# Mutations in a minibinder against a Burkholderiales thioredoxin-like protein

The starting design is a 64-residue minibinder that lays its second strand along loops of the target, a thioredoxin-like fold domain-containing protein from Burkholderiales. All structures and outcomes here are computed, and none is measured in the laboratory.

Target sequence: MTTSALAARPAATLPVPASLPEYARAATARGEPLVVMVTLAGCAFCEVVRGHYLEPMLQRGEVVAVQLDMRDRRTPVQDWQGRPSTGYELARAWRVRVAPTLLFLDERGRELAERLEGMGVADFYGPYLEQRLAQARAQLRSRR

Starting design: DKVLPITITAKTPEEAKAKNDAALKLLKEDEDLSDESLKELQRIMYSSIPSKGSYHVEFYFLYD

Binder residues His56, Glu58, Tyr60 and Leu62 form backbone hydrogen bonds with target Val121, Met119, Ala99 and Arg97, respectively. The binder's second helix lies beside target Arg97, Val98 and Glu117, and its N-terminus reaches target Arg71. Each mutant is compared with the parent sequence, meaning the best design up to that point.

## The second strand

The mutation p.Phe59Trp enlarges a binder side chain that rests on target Val98. Predicted affinity is lower. Tryptophan keeps that contact and also reaches target Gly118, so the contacts do not explain the decline, although the larger ring may fit less comfortably.

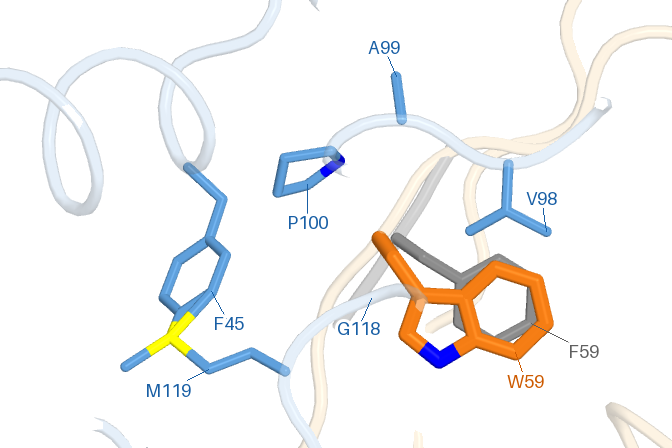
Close-up of p.Phe59Trp near target Val98 and Gly118, with the old side chain gray, the new one orange and target residues blue. Here and below, any dashes link polar atoms that lie close in one sampled model; the discussion ignores those that don't recur across predictions.

Binder Tyr60 packs against target Leu40 and Cys43, and p.Tyr60Gln replaces its ring with an amide. The mutant has higher predicted affinity and becomes the parent sequence. Glutamine gives up Leu40, keeps the Cys43 contact and the backbone bond to Ala99, and adds a hydrogen bond to the backbone of target Gly42. This loop plausibly suits a flexible polar partner better than a ring.

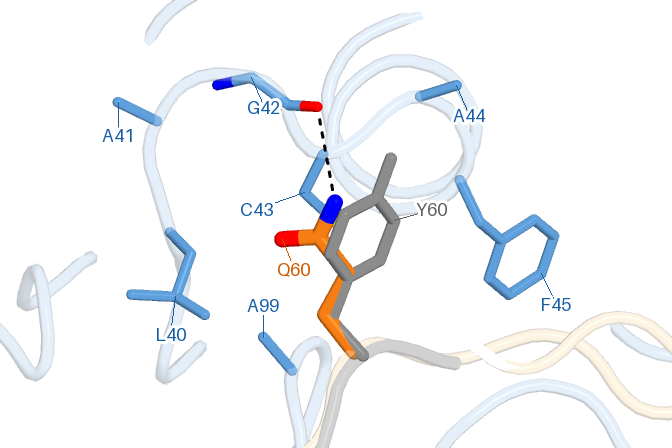
Position 60 in p.Tyr60Gln, with target Leu40, Gly42, Cys43 and Ala99.

In p.Leu62Lys, a charge replaces the leucine that lies against target Met70 and Arg71. Predicted affinity is far lower. Lysine keeps Met70 but loses Arg71, and the binder shifts: its second helix loses polar contacts with target Arg97 and Glu117, while binder Pro13, Lys17 and Leu24 meet target Phe124, Tyr128 and Val98. Burying a charge at this partly greasy site is probably costly.

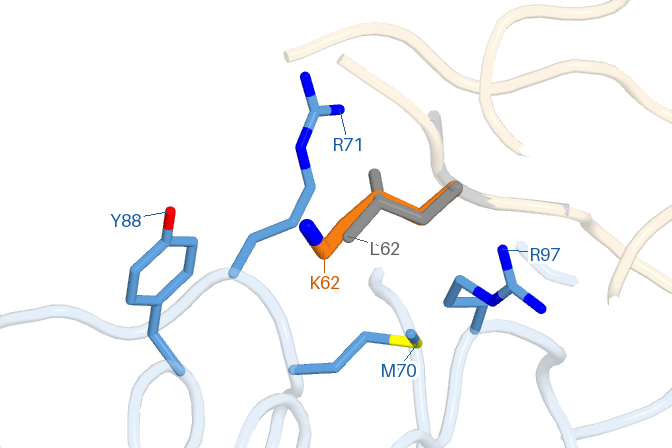
The p.Leu62Lys site, with target Met70, Arg71, Tyr88 and Arg97.

Binder Phe61 sits on target Arg97 and Val98, and p.Phe61Trp widens its ring. The result is a much lower predicted affinity. Both contacts persist, though a hydrogen bond from the backbone of binder Leu62 to target Arg97 disappears. The double ring may be too bulky here, but the contacts alone do not account for so large an effect.

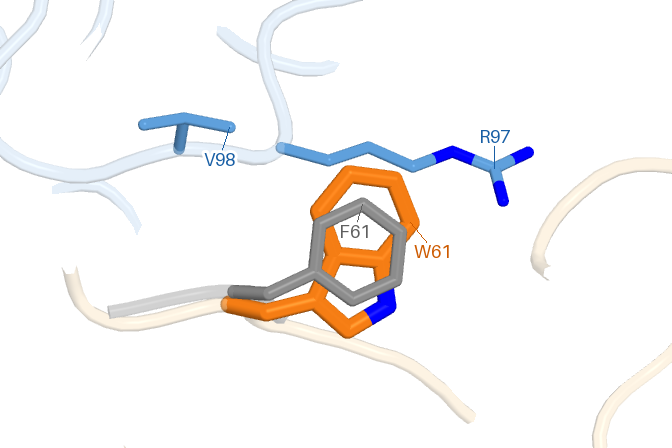
Target Arg97 and Val98 beside p.Phe61Trp.

## The second helix, the N-terminus and the adjoining strand

The mutation p.Glu36Trp alters a residue of the binder's second helix that only grazes target Arg97. Predicted affinity drops sharply. Tryptophan finds no stable partner, and the binder shifts much as it does with p.Leu62Lys, losing the same polar contacts. The acid may matter more than its faint contact suggests, by complementing nearby positive charge.

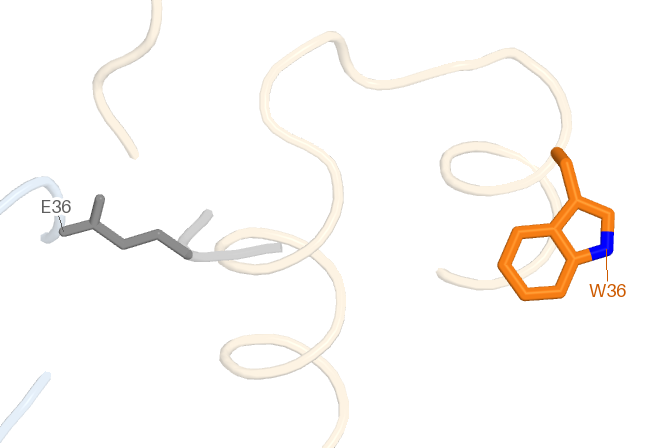
The p.Glu36Trp site with the parent binder superimposed, and no target residue near enough to draw.

At the N-terminus, p.Asp1Glu lengthens an acid that holds target Arg71 through a salt bridge and a backbone hydrogen bond. This mutant is predicted to have lower affinity. Glutamate pairs with target Arg73 instead and gives up both links to Arg71, suggesting that reach matters as well as charge.

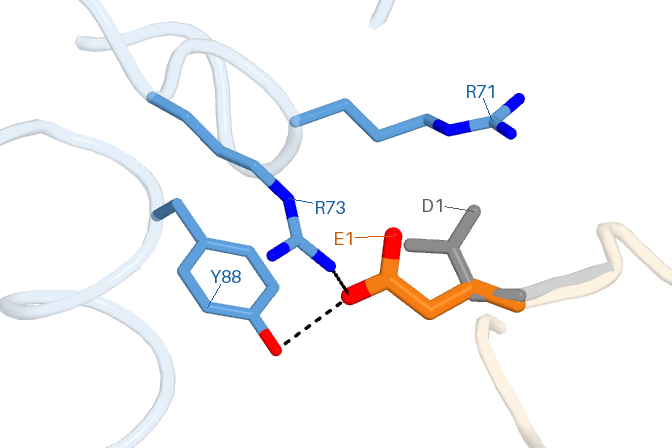
Close-up of p.Asp1Glu with target Arg71, Arg73 and Tyr88.

With p.Phe59Asn, a small polar side chain replaces the ring on target Val98. Predicted affinity is far lower, and the binder cannot be placed with confidence, so no new contacts can be assigned. Together with the tryptophan mutant, this suggests a need for a hydrophobic group about the size of phenylalanine.

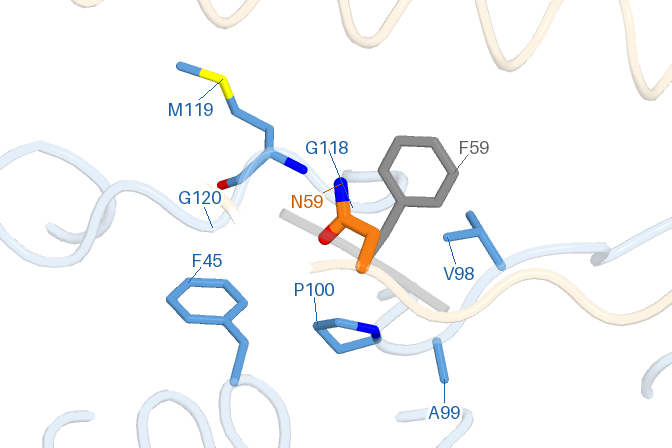
Position 59 in p.Phe59Asn, with target Phe45, Val98, Gly118 and Met119.

The mutation p.Leu62Trp puts a large aromatic group where leucine meets target Met70 and Arg71. Affinity is lower in the prediction. Tryptophan keeps Met70 and trades Arg71 for target Tyr88, Ala91 and Arg92, and binder Asp64 gains a salt bridge to Arg92. However, binder Phe61 leaves target Val98, so the added bulk may disturb the neighboring strand's fit.

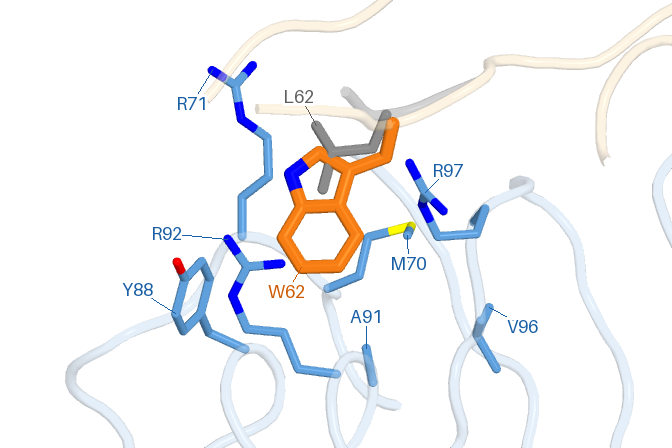
The p.Leu62Trp site, with target Met70, Arg71, Tyr88, Ala91 and Arg92.

## The strand beside target Phe45 and Arg97

Binder Glu58 packs against target Phe45 and pairs through its backbone with target Met119. The mutation p.Glu58Met, which makes it nonpolar, gives a lower predicted affinity. Methionine still touches Phe45, but the backbone pairing is lost and the binder moves, breaking the second helix's polar contacts with target Arg97 and Glu117. A greasier partner for Phe45 is apparently not enough.

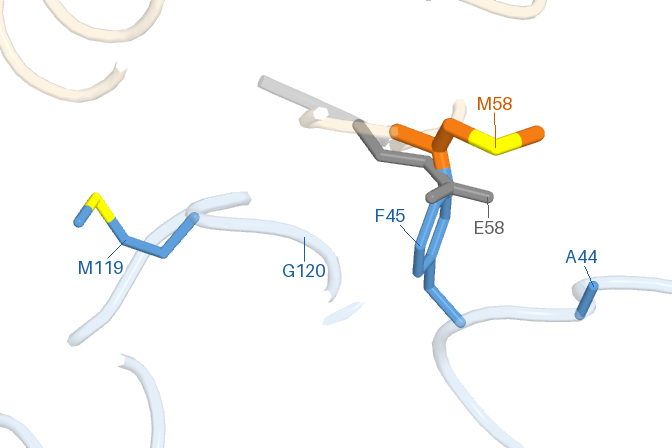
Target Ala44, Phe45, Met119 and Gly120 around p.Glu58Met.

An aromatic ring replaces the same glutamate beside target Phe45 in p.Glu58Phe. Predicted affinity is again lower. The ring meets Phe45, but the bond to Met119 is absent, the binder shifts, and binder Val3 leaves target Leu40. Glutamate may help set the strand's position in a way that packing does not replace.

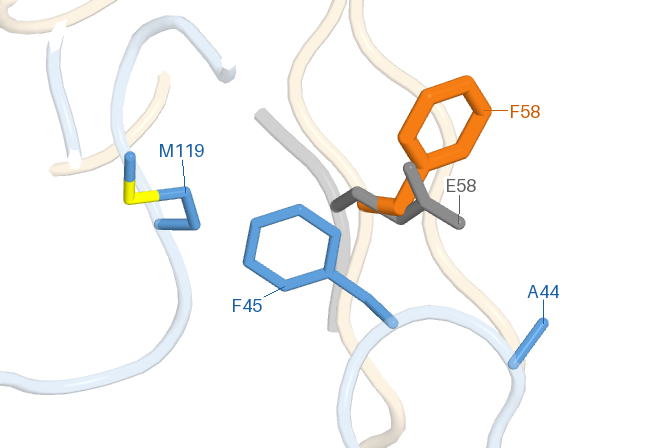
Close-up of p.Glu58Phe with target Ala44, Phe45 and Met119.

The mutation p.Phe61Tyr adds a hydroxyl to the ring lying on target Arg97 and Val98. Predicted affinity is higher, and this mutant is the new parent sequence. The ring keeps both contacts, while binder Glu36 and Glu40 gain salt bridges to Arg97. Hydrogen bonds to Arg97 from binder Ser37 and the Leu62 backbone are lost. Tyrosine may help position the arginine toward the helix's acids without tryptophan's bulk. Because p.Phe61Trp loses the same Leu62 bond, that loss cannot explain their opposite outcomes.

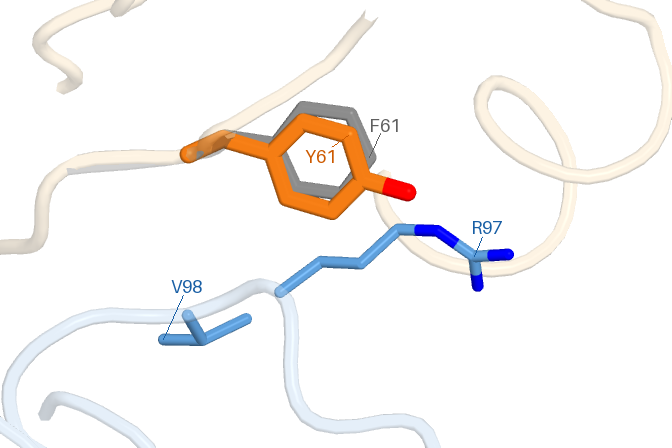
Position 61 in p.Phe61Tyr, with target Arg97 and Val98.

In p.Glu58Gln, the side chain against target Phe45 keeps its size but loses its charge. The prediction is for lower affinity. Glutamine only brushes target Phe45 and Gly120, the Met119 pairing is lost, and the binder shifts, breaking its salt bridges to target Arg95 and Arg97. The negative charge therefore seems to matter, although Glu58 has no salt bridge to the target that would explain why.

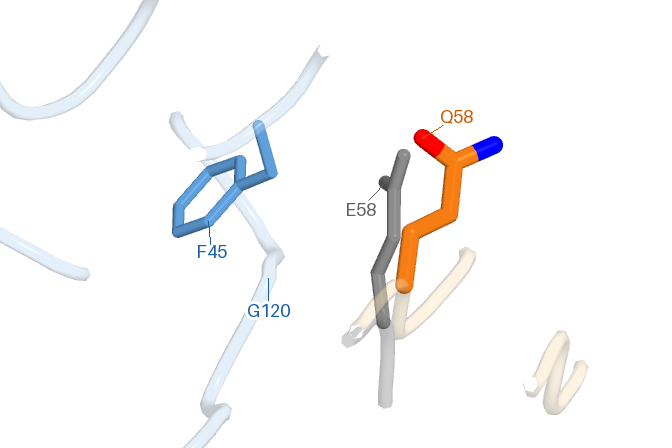
The p.Glu58Gln site, with target Phe45 and Gly120.

Binder His56 makes only marginal contact with target Gly120 and Val121 in this parent sequence. Replacing it through p.His56Lys lowers predicted affinity. Lysine skims the same residues, so the contacts offer no explanation.

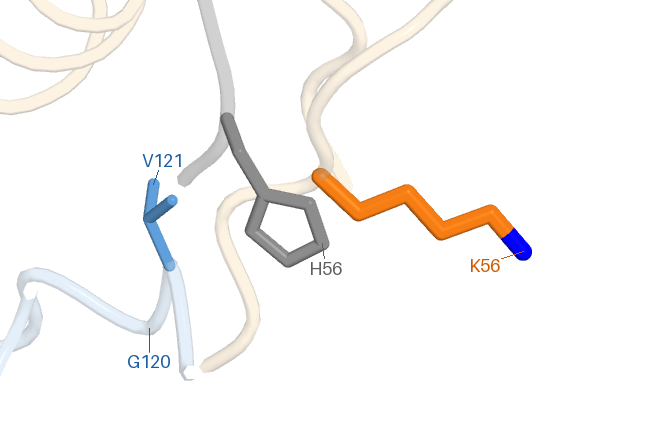
Target Gly120 and Val121 beside p.His56Lys.

## Both strands and the second helix

The mutation p.Leu62Glu introduces an acid where leucine packs on target Met70 and Arg71. Predicted affinity is much lower, and no reliable binding arrangement emerges. Despite the neighboring arginine, a negative charge fares poorly, as a positive one does. With the tryptophan result, this points to a site suited to a medium-sized hydrophobic residue.

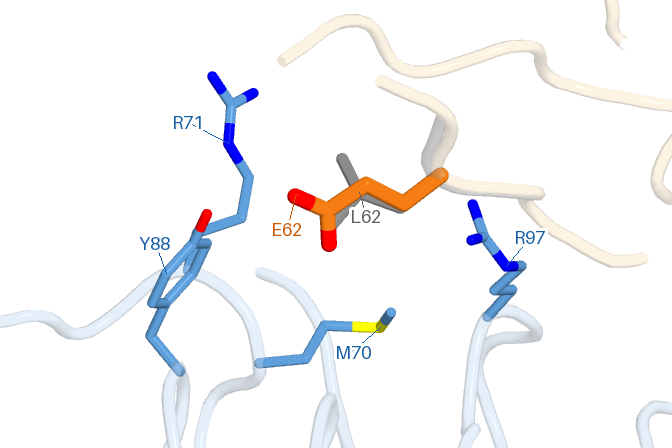
Close-up of p.Leu62Glu with target Met70, Arg71, Tyr88 and Arg97.

On the binder's first strand, p.Thr7Asn changes a residue that has no persistent contact with the target. Predicted affinity is higher, and the mutation is carried forward in the parent sequence. Asparagine makes no lasting contact either, so the interface does not explain the gain. An indirect effect on the binder's own structure is possible.

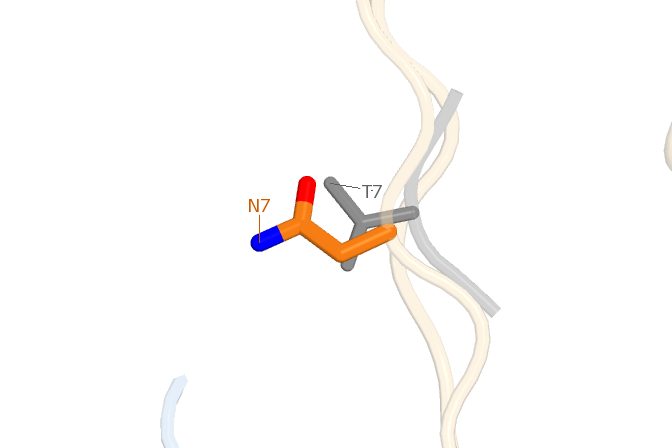
Position 7 in p.Thr7Asn, with no target residue close enough to be shown.

The mutation p.Glu58Tyr places a phenol ring where glutamate meets target Phe45. A far lower predicted affinity follows. Tyrosine packs on target Ala44 and Phe45 and preserves the Met119 pairing, but binder Gln60 loses its hydrogen bond to target Gly42. The ring may disturb the fit along that loop, and like every replacement tried here it removes the negative charge.

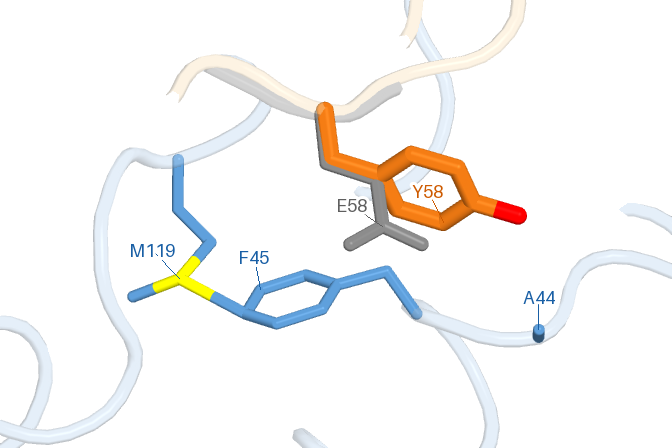
The p.Glu58Tyr site, with target Ala44, Phe45 and Met119.

Binder Gln60 touches target Cys43 and hydrogen bonds to the Gly42 backbone, and p.Gln60Arg makes it longer and charged. The mutant's predicted affinity is lower. Arginine packs on target Leu40 and Cys43 and keeps the Ala99 pairing, as the original tyrosine does, but lacks the Gly42 bond. That shared absence supports the inference that this bond is glutamine's advantage.

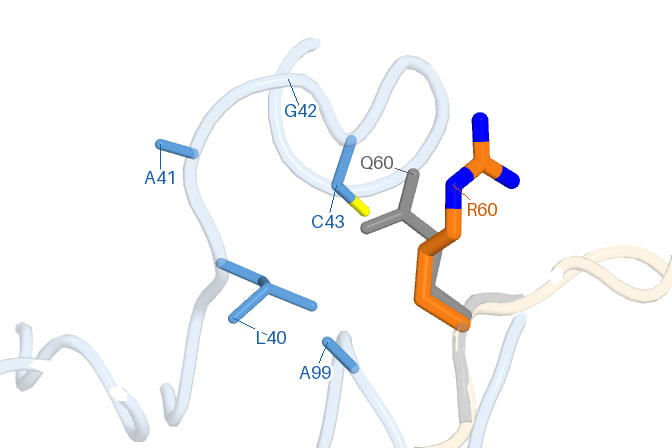
Target Leu40, Gly42, Cys43 and Ala99 around p.Gln60Arg.

In p.Glu36Lys, the charge is reversed on a residue that now forms salt bridges with target Arg95 and Arg97. Predicted affinity falls steeply. Lysine makes no stable target contact, and both the binder Glu40 bridge to Arg97 and the Gln60 bond to Gly42 disappear. As with tryptophan, losing the acid probably costs electrostatic attraction, and lysine may add repulsion.

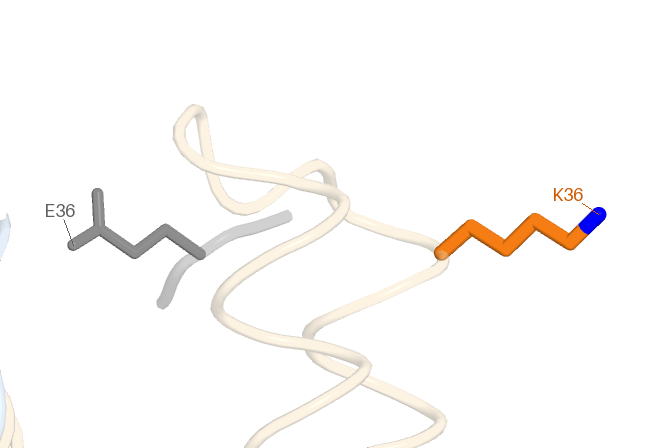
The p.Glu36Lys site with the parent binder overlaid, and no target residue within drawing range.

## The resulting interface

The best design is p.Thr7Asn/p.Tyr60Gln/p.Phe61Tyr. Its predicted affinity is far higher than that of the starting design, and its interface is modelled with confidence.

Final design: DKVLPINITAKTPEEAKAKNDAALKLLKEDEDLSDESLKELQRIMYSSIPSKGSYHVEFQYLYD

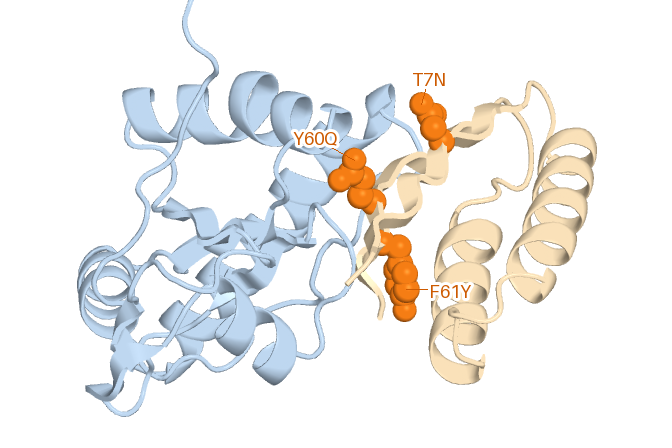
The whole final complex, with the target pale blue, the binder pale orange and side chains that differ from the start as orange spheres.

The predictions favor a binder whose second strand pairs with the backbone of target Arg97, Ala99, Met119 and Val121. Along that strand, they favor histidine over lysine at 56, glutamate at 58 beside target Phe45, and phenylalanine at 59 on target Val98. Position 60 does best with a neutral amide that reaches the target's Gly42 backbone, 61 with tyrosine on target Arg97 and Val98, and 62 with leucine against target Met70 and Arg71.

Around the strand, the favored design offers acids to the target's arginines: Asp1 to Arg71, Glu36 to Arg95 and Arg97, and Glu40 to Arg97. Binder Arg43 pairs with target Glu117, and Asn7 is favored for reasons the contacts do not reveal. The predictions argue against tryptophan at 59, 61 or 62, a small polar residue at 59, arginine at 60, either charge at 62, a longer acid at 1, and removing the acid at 36 or 58. Against this target, a larger side chain that reaches more residues is no guarantee of higher predicted affinity.